Tuning a minibinder against a WYL domain protein

The starting design is a helical minibinder of 94 residues, modelled against a WYL domain-containing protein from Gemmatimonadaceae. Its second and third helices lie across the target's strands and neighbouring loops. All structures and effects described here come from computer prediction, and real binding may differ.

Target sequence: MNIAICDAIRARRLLRFSYGGYERIVEPHYYGVNTAGHEAVSGWLVGGWSASEPEPGWRMFLVDAMSDVAATADSFEGPREGYNANDPHFVRVYCQLET

Starting binder: KKKFKVNFKKFGGLSKKQQKIFQDFFDKYSDYFKSDEDAEELVEFILTYLGTFDPKTYVNQLVDAVFGFMLVAFGKAPPFKEIKKLLKKIIKEQ

On the binder's helix 2, F45, T48 and Y49 cover the target's N34, T35, A36 and H38. On helix 3, D64 pairs with the target's R24 and R59, A65 makes a backbone hydrogen bond to the target's M60, and F67 rests on the target's Y19 and G20. Mutations are always in the binder, and each candidate is compared with the reference, the best design so far.

The first candidate is G68E, at a helix 3 glycine that grazes the target's Y19, L62 and A65. It is predicted to be strongly deleterious. No reliable bound arrangement emerges, probably because the glycine marks a close approach with no room for a long, charged side chain.

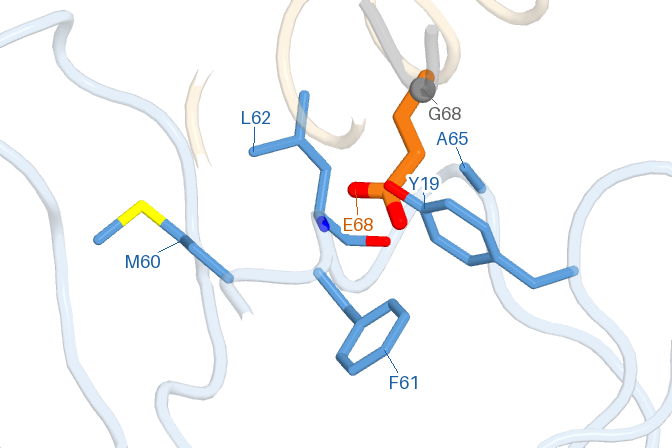
G68E overlaid on the reference pose near the target's Y19, L62 and A65, with the old side chain gray, the new one orange and target residues blue. Here and below, any dashes link polar atoms that lie close in one sampled model; the description keeps to bonds found in a majority of the models.

T52D changes a loop residue in faint contact with the target's P88 and H89. The predicted effect is neutral. The aspartate skims the same residues and the target's T35, which suggests an edge position loose enough to accept a charge.

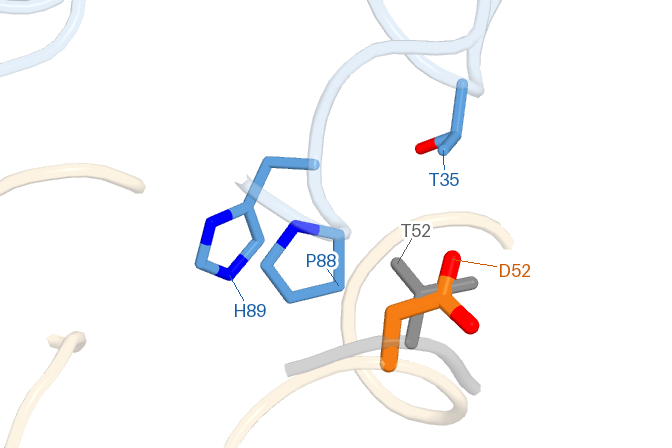
T52D beside the target's T35, P88 and H89.

D64V replaces the aspartate that forms salt bridges with the target's R24 and R59, lies against F61 and makes a backbone hydrogen bond with Y19. This candidate is predicted to bind far more weakly, and it has no dependable pose. Valine cannot balance the arginines' charge, so an electrostatic anchor has likely been lost.

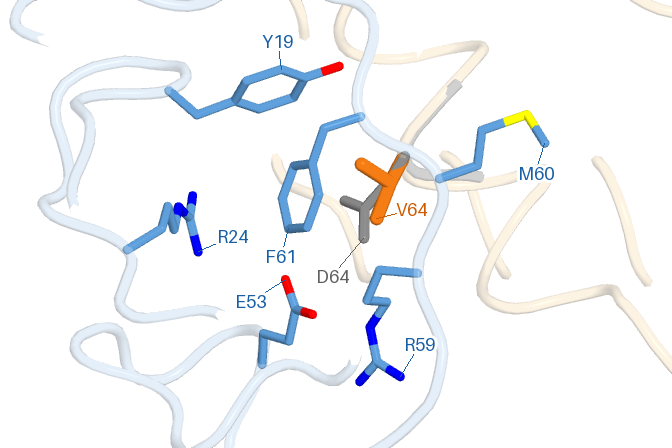
D64V among the target's Y19, R24, R59 and F61.

F53Q swaps out a loop phenylalanine resting on the target's H89. The mutation is predicted to be tolerated, with no real gain. Glutamine only brushes the target's P88 and H89, while the binder's F45 picks up the target's L62. The ring at 53 seems dispensable.

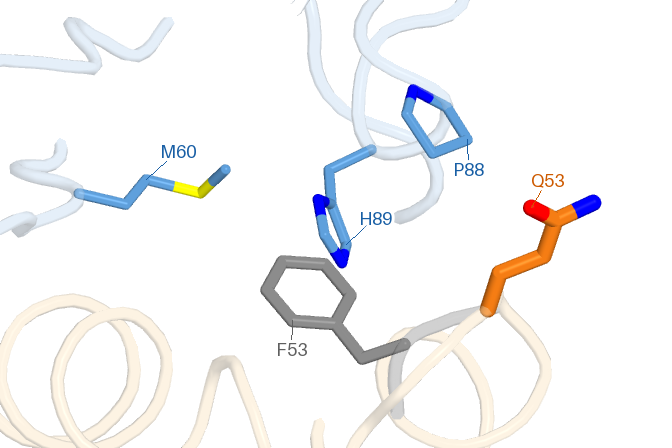
F53Q near the target's P88 and H89.

The next candidate combines F53Q with Q61F, G68Y and K81Y. In the reference, Q61 lies against the target's W58 and R59, G68 sits close to its Y19, L62 and A65, and K81 has no lasting contact. The set is predicted to be severely damaging, and no convincing complex forms. Crowding at 68 would fit the G68E result, but the mutations at 61 and 81 could also contribute.

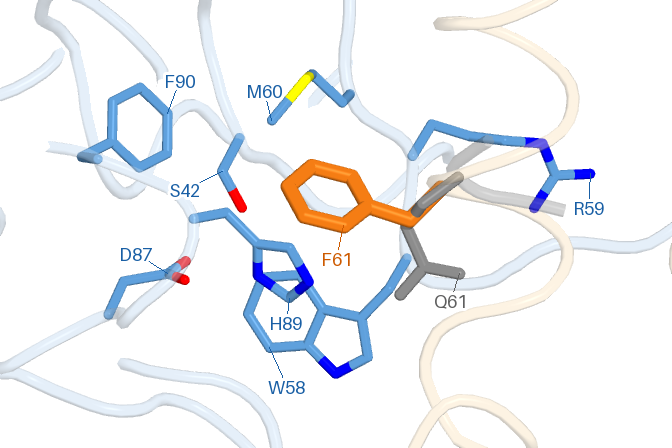
Q61F with the target's W58, R59, M60 and nearby residues.

F45L, Q61P, F69Q and V72Q arrive together. F45 covers the target's A36 and H38, Q61 its W58 and R59, F69 its H38, and V72 its D64 and A65. Overall, the changes are predicted to be neutral. L45 makes lighter contact, P61 extends to the target's M60, and Q69 and Q72 hydrogen bond to the target's H38 and D64 backbone, respectively. The binder's T52 gains a hydrogen bond to the target's T35, while its T48 and Y49 lose some packing. Gains and losses may be cancelling.

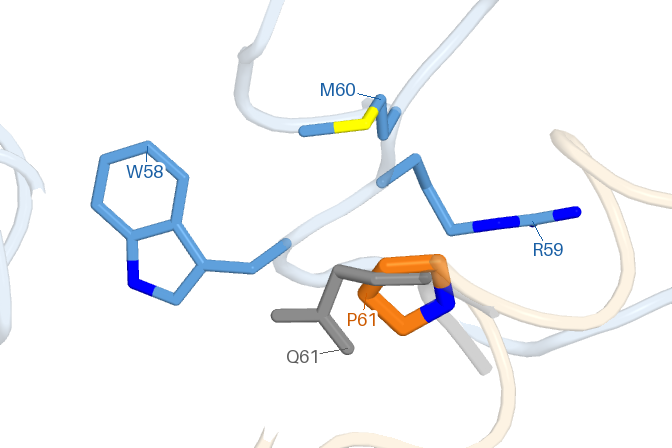
Q61P against the target's W58, R59 and M60.

F69P puts proline in place of the helix 3 ring that leans on the target's H38. It is expected to hurt badly, leaving no trustworthy pose. Since the previous candidate manages with glutamine here, the backbone is a likelier explanation than the missing ring. Proline lacks the amide hydrogen that a helix uses for bonding, and although it is accommodated at 61, it may distort this later stretch.

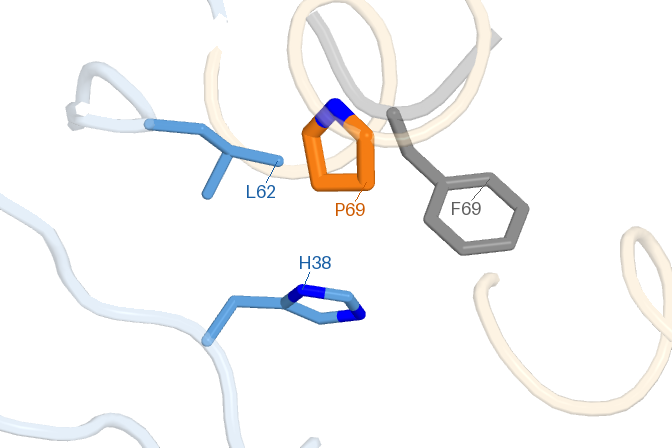
F69P overlaid on the reference pose beside the target's H38 and L62.

Another candidate carries T48N, Y49L, Q61L and D64Y. T48 touches the target's T35 and A36, Y49 hydrogen bonds to its N34 and touches M60, Q61 meets its W58 and R59, and D64 pairs with its arginines. The combination is predicted to impair binding greatly, and its placement on the target becomes uncertain. Losing the charge at 64 could be enough, as with D64V, though the other mutations are not tested separately.

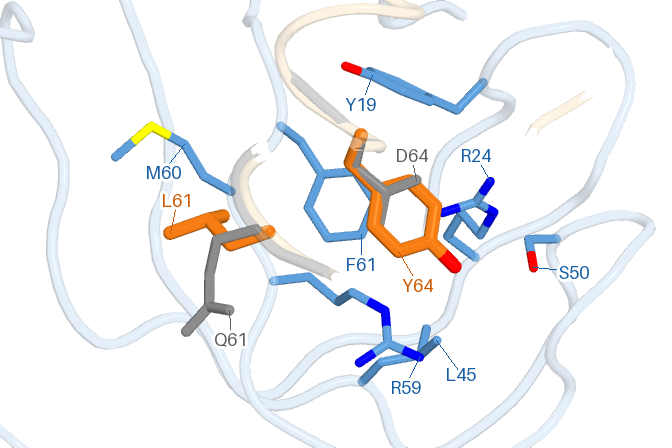
D64Y and Q61L overlaid on the reference pose near the target's Y19, R24, R59 and F61.

Q61R alone lengthens the side chain lying on the target's W58 and R59. The prediction is again neutral. Arginine keeps those contacts, reaches the target's M60 and forms a salt bridge with its D87, while the binder's N60 hydrogen bonds to the target's E55. Exposed polar pairs may barely repay the cost of shedding water. The starting design is still the reference.

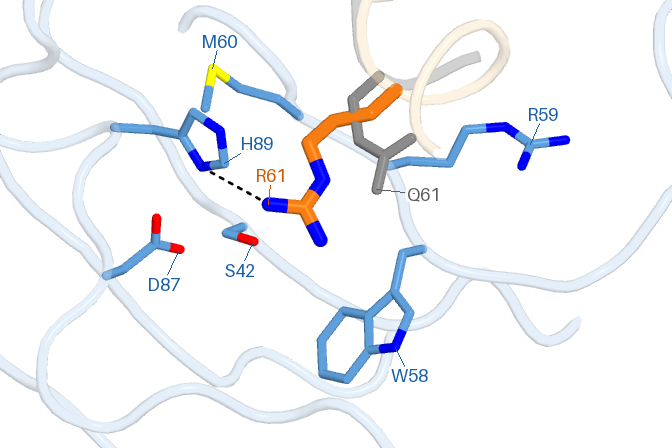
Q61R with the target's W58, R59, M60 and D87.

F80E changes a helix 4 phenylalanine that only skims the target's R24, S50, A51 and S52. This mutation is predicted to be beneficial, and the candidate becomes the reference. Glutamate forms a salt bridge with the target's R24 and hydrogen bonds to its S50 and the backbone of A51. The binder's L71 also settles on the target's G20. A carboxylate appears to suit this polar, positively charged patch better than a loosely placed ring.

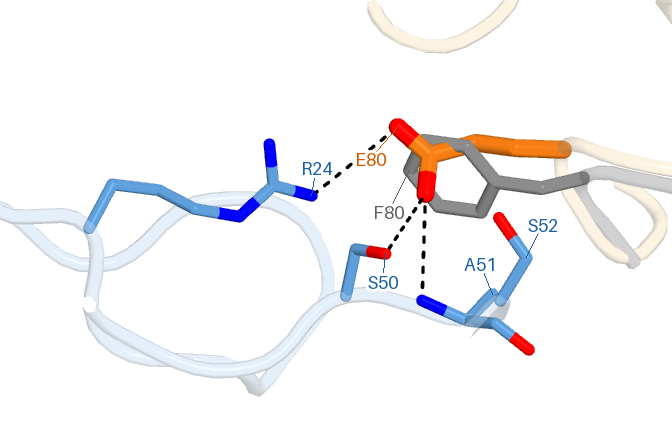
F80E beside the target's R24, S50, A51 and S52.

On that background come T52E, N60E, A65N and K81T. Here T52 touches the target's T35, N60 grazes its W58 and R59, A65 makes the backbone bond to its M60, and K81 rests on its S52. The candidate is predicted to bind much more weakly, with no well-defined pose. A larger residue at 65 might push the paired backbones apart, but no single mutation can be blamed.

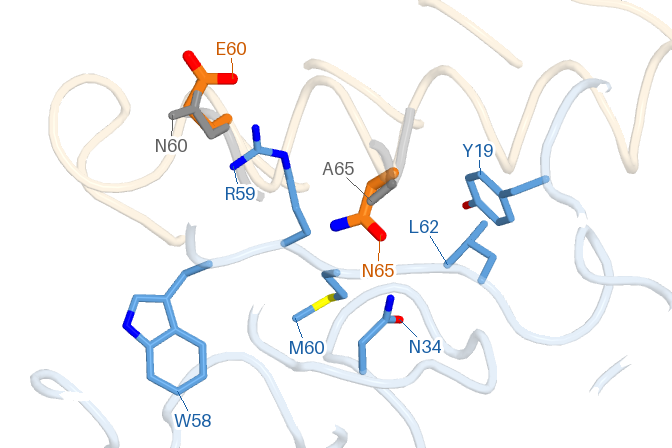
A65N and N60E near the target's W58, R59, M60 and L62.

Y49F removes the hydroxyl from a tyrosine that hydrogen bonds to the target's N34 and lies against its A36 and M60. It is predicted to improve binding and joins F80E in the reference. The phenyl ring nestles among the target's N34, A36, M60 and H89. The binder's A65 now also packs against the target's M60, though Q61 and L71 each give up some contact. Snug nonpolar packing seems to be worth more here than the hydrogen bond.

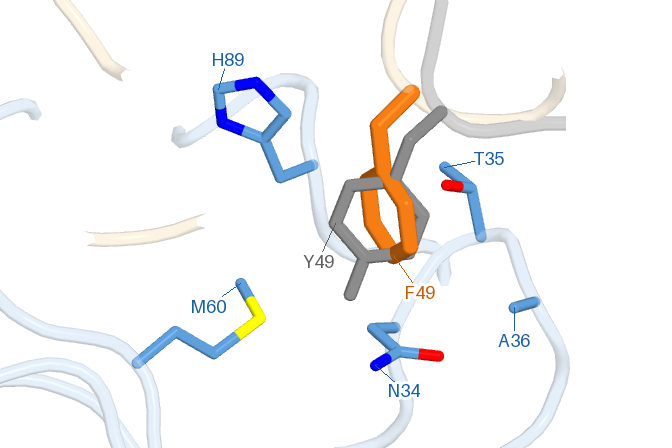
Y49F among the target's N34, A36, M60 and H89.

I21A, F49Y, F53K and F67R follow as a group. I21, in helix 1, has no regular target contact, F49 fills the site just described, F53 lies on the target's P88 and H89, and F67 covers its Y19 and G20. The group is predicted to be highly deleterious. Y49 retains only the target's M60 and H89, K53 loses touch, and R67 merely brushes the target's G20. Undoing Y49F and uncovering the target's Y19 plausibly both cost something, and I21A might weaken the binder's own fold.

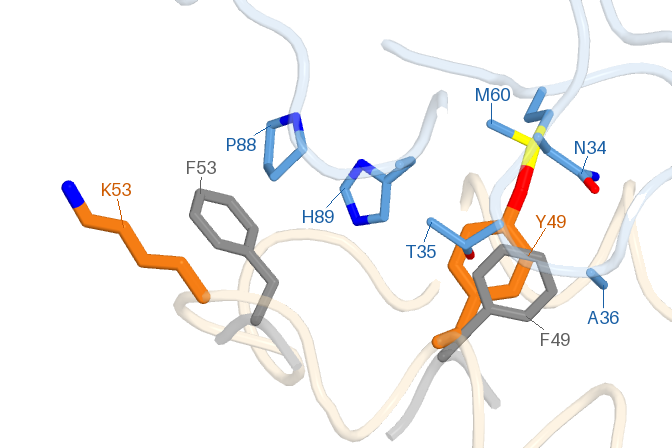
F49Y and F53K near the target's N34, A36, M60, P88 and H89.

Y58N shrinks a helix 3 tyrosine that rests on the target's H89. It is predicted to be tolerated but no better, so the reference stands. Asparagine makes no persistent contact, and the binder's K81 leaves the target's S52. Neither interaction appears essential.

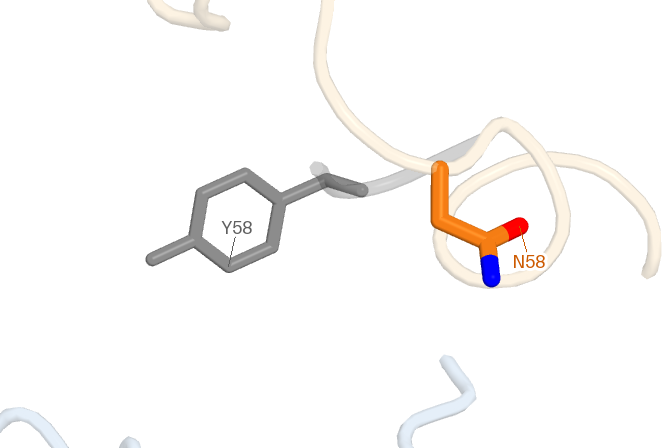
Y58N with the old binder overlaid on the new pose, where no target residue is near enough to be drawn.

The next set is D36K, F53D, V72I and L86E. D36 and L86 have no stable target contacts, F53 lies on the target's P88 and H89, and V72 meets its D64 and A65. Together they are predicted to be advantageous, and all four enter the reference. I72 keeps valine's contacts and adds the target's L62, the binder's T52 settles on the target's H89, and K36, D53 and E86 stay off the interface. Isoleucine may fill the space better, but the charge changes could matter in ways that contacts do not reveal.

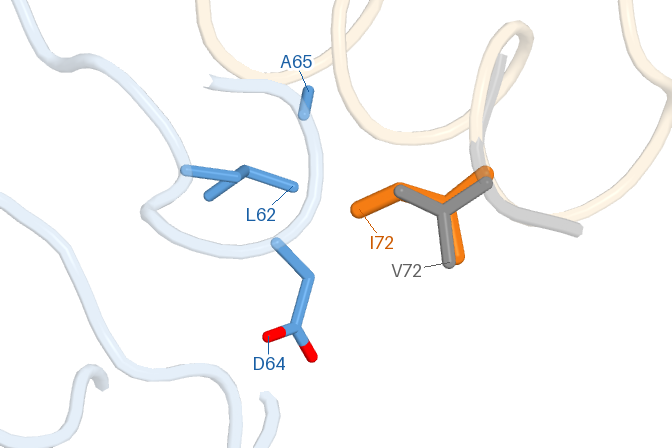
V72I against the target's L62, D64 and A65.

F45G, F49M, Y58F and K81M are then made together. F45 covers the target's A36, H38 and L62, F49 occupies the site by its M60, Y58 now hydrogen bonds to its H89, and K81 grazes its S52. This candidate is expected to hurt binding and is set aside. G45 and M49 retain contact only with the target's A36, and the binder's T48 slips off that residue. F58 packs on the target's M60 and H89 without the hydrogen bond, and M81 remains peripheral. Thinner packing along helix 2 is a likely cause, perhaps compounded by glycine's poor helix propensity.

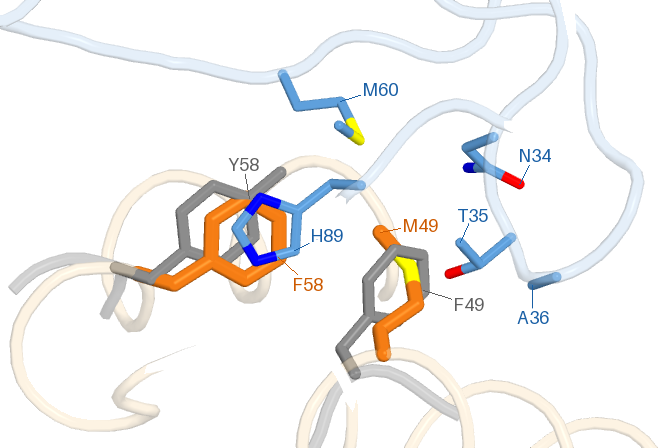
F49M and Y58F near the target's N34, A36, M60 and H89.

The best design overall therefore carries D36K, Y49F, F53D, V72I, F80E and L86E. It has a confidently modelled interface and is predicted to bind far more tightly than the start.

Final binder: KKKFKVNFKKFGGLSKKQQKIFQDFFDKYSDYFKSKEDAEELVEFILTFLGTDDPKTYVNQLVDAVFGFMLIAFGKAPPEKEIKKELKKIIKEQ

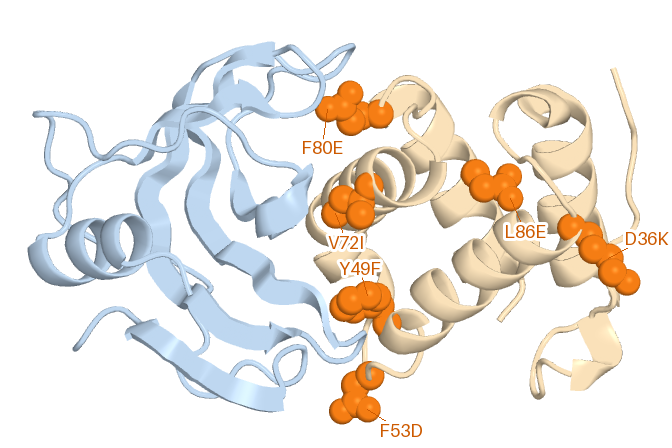
The final complex, with the target pale blue, the binder pale orange and side chains that differ from the start shown as orange spheres.

For this target, the predictions favor acidic side chains at binder positions 64 and 80, the first facing the target's R24 and R59 and the second its R24 and the loop around A51. They also favor phenylalanine over tyrosine at 49, against the target's A36 and M60. These preferences are supported by single mutations. With evidence only from combinations, they lean toward a sizeable nonpolar residue at 45, a ring at 67 over the target's Y19, isoleucine at 72 by its L62, and alanine at 65, where the backbones meet.

Binder positions 52, 53, 58 and 61 look more forgiving, and extra polar contacts at 61 bring no predicted gain. The changes to avoid are removing the charge at 64, replacing G68 with a large side chain, putting proline at 69, and stripping the aromatic packing from helix 2.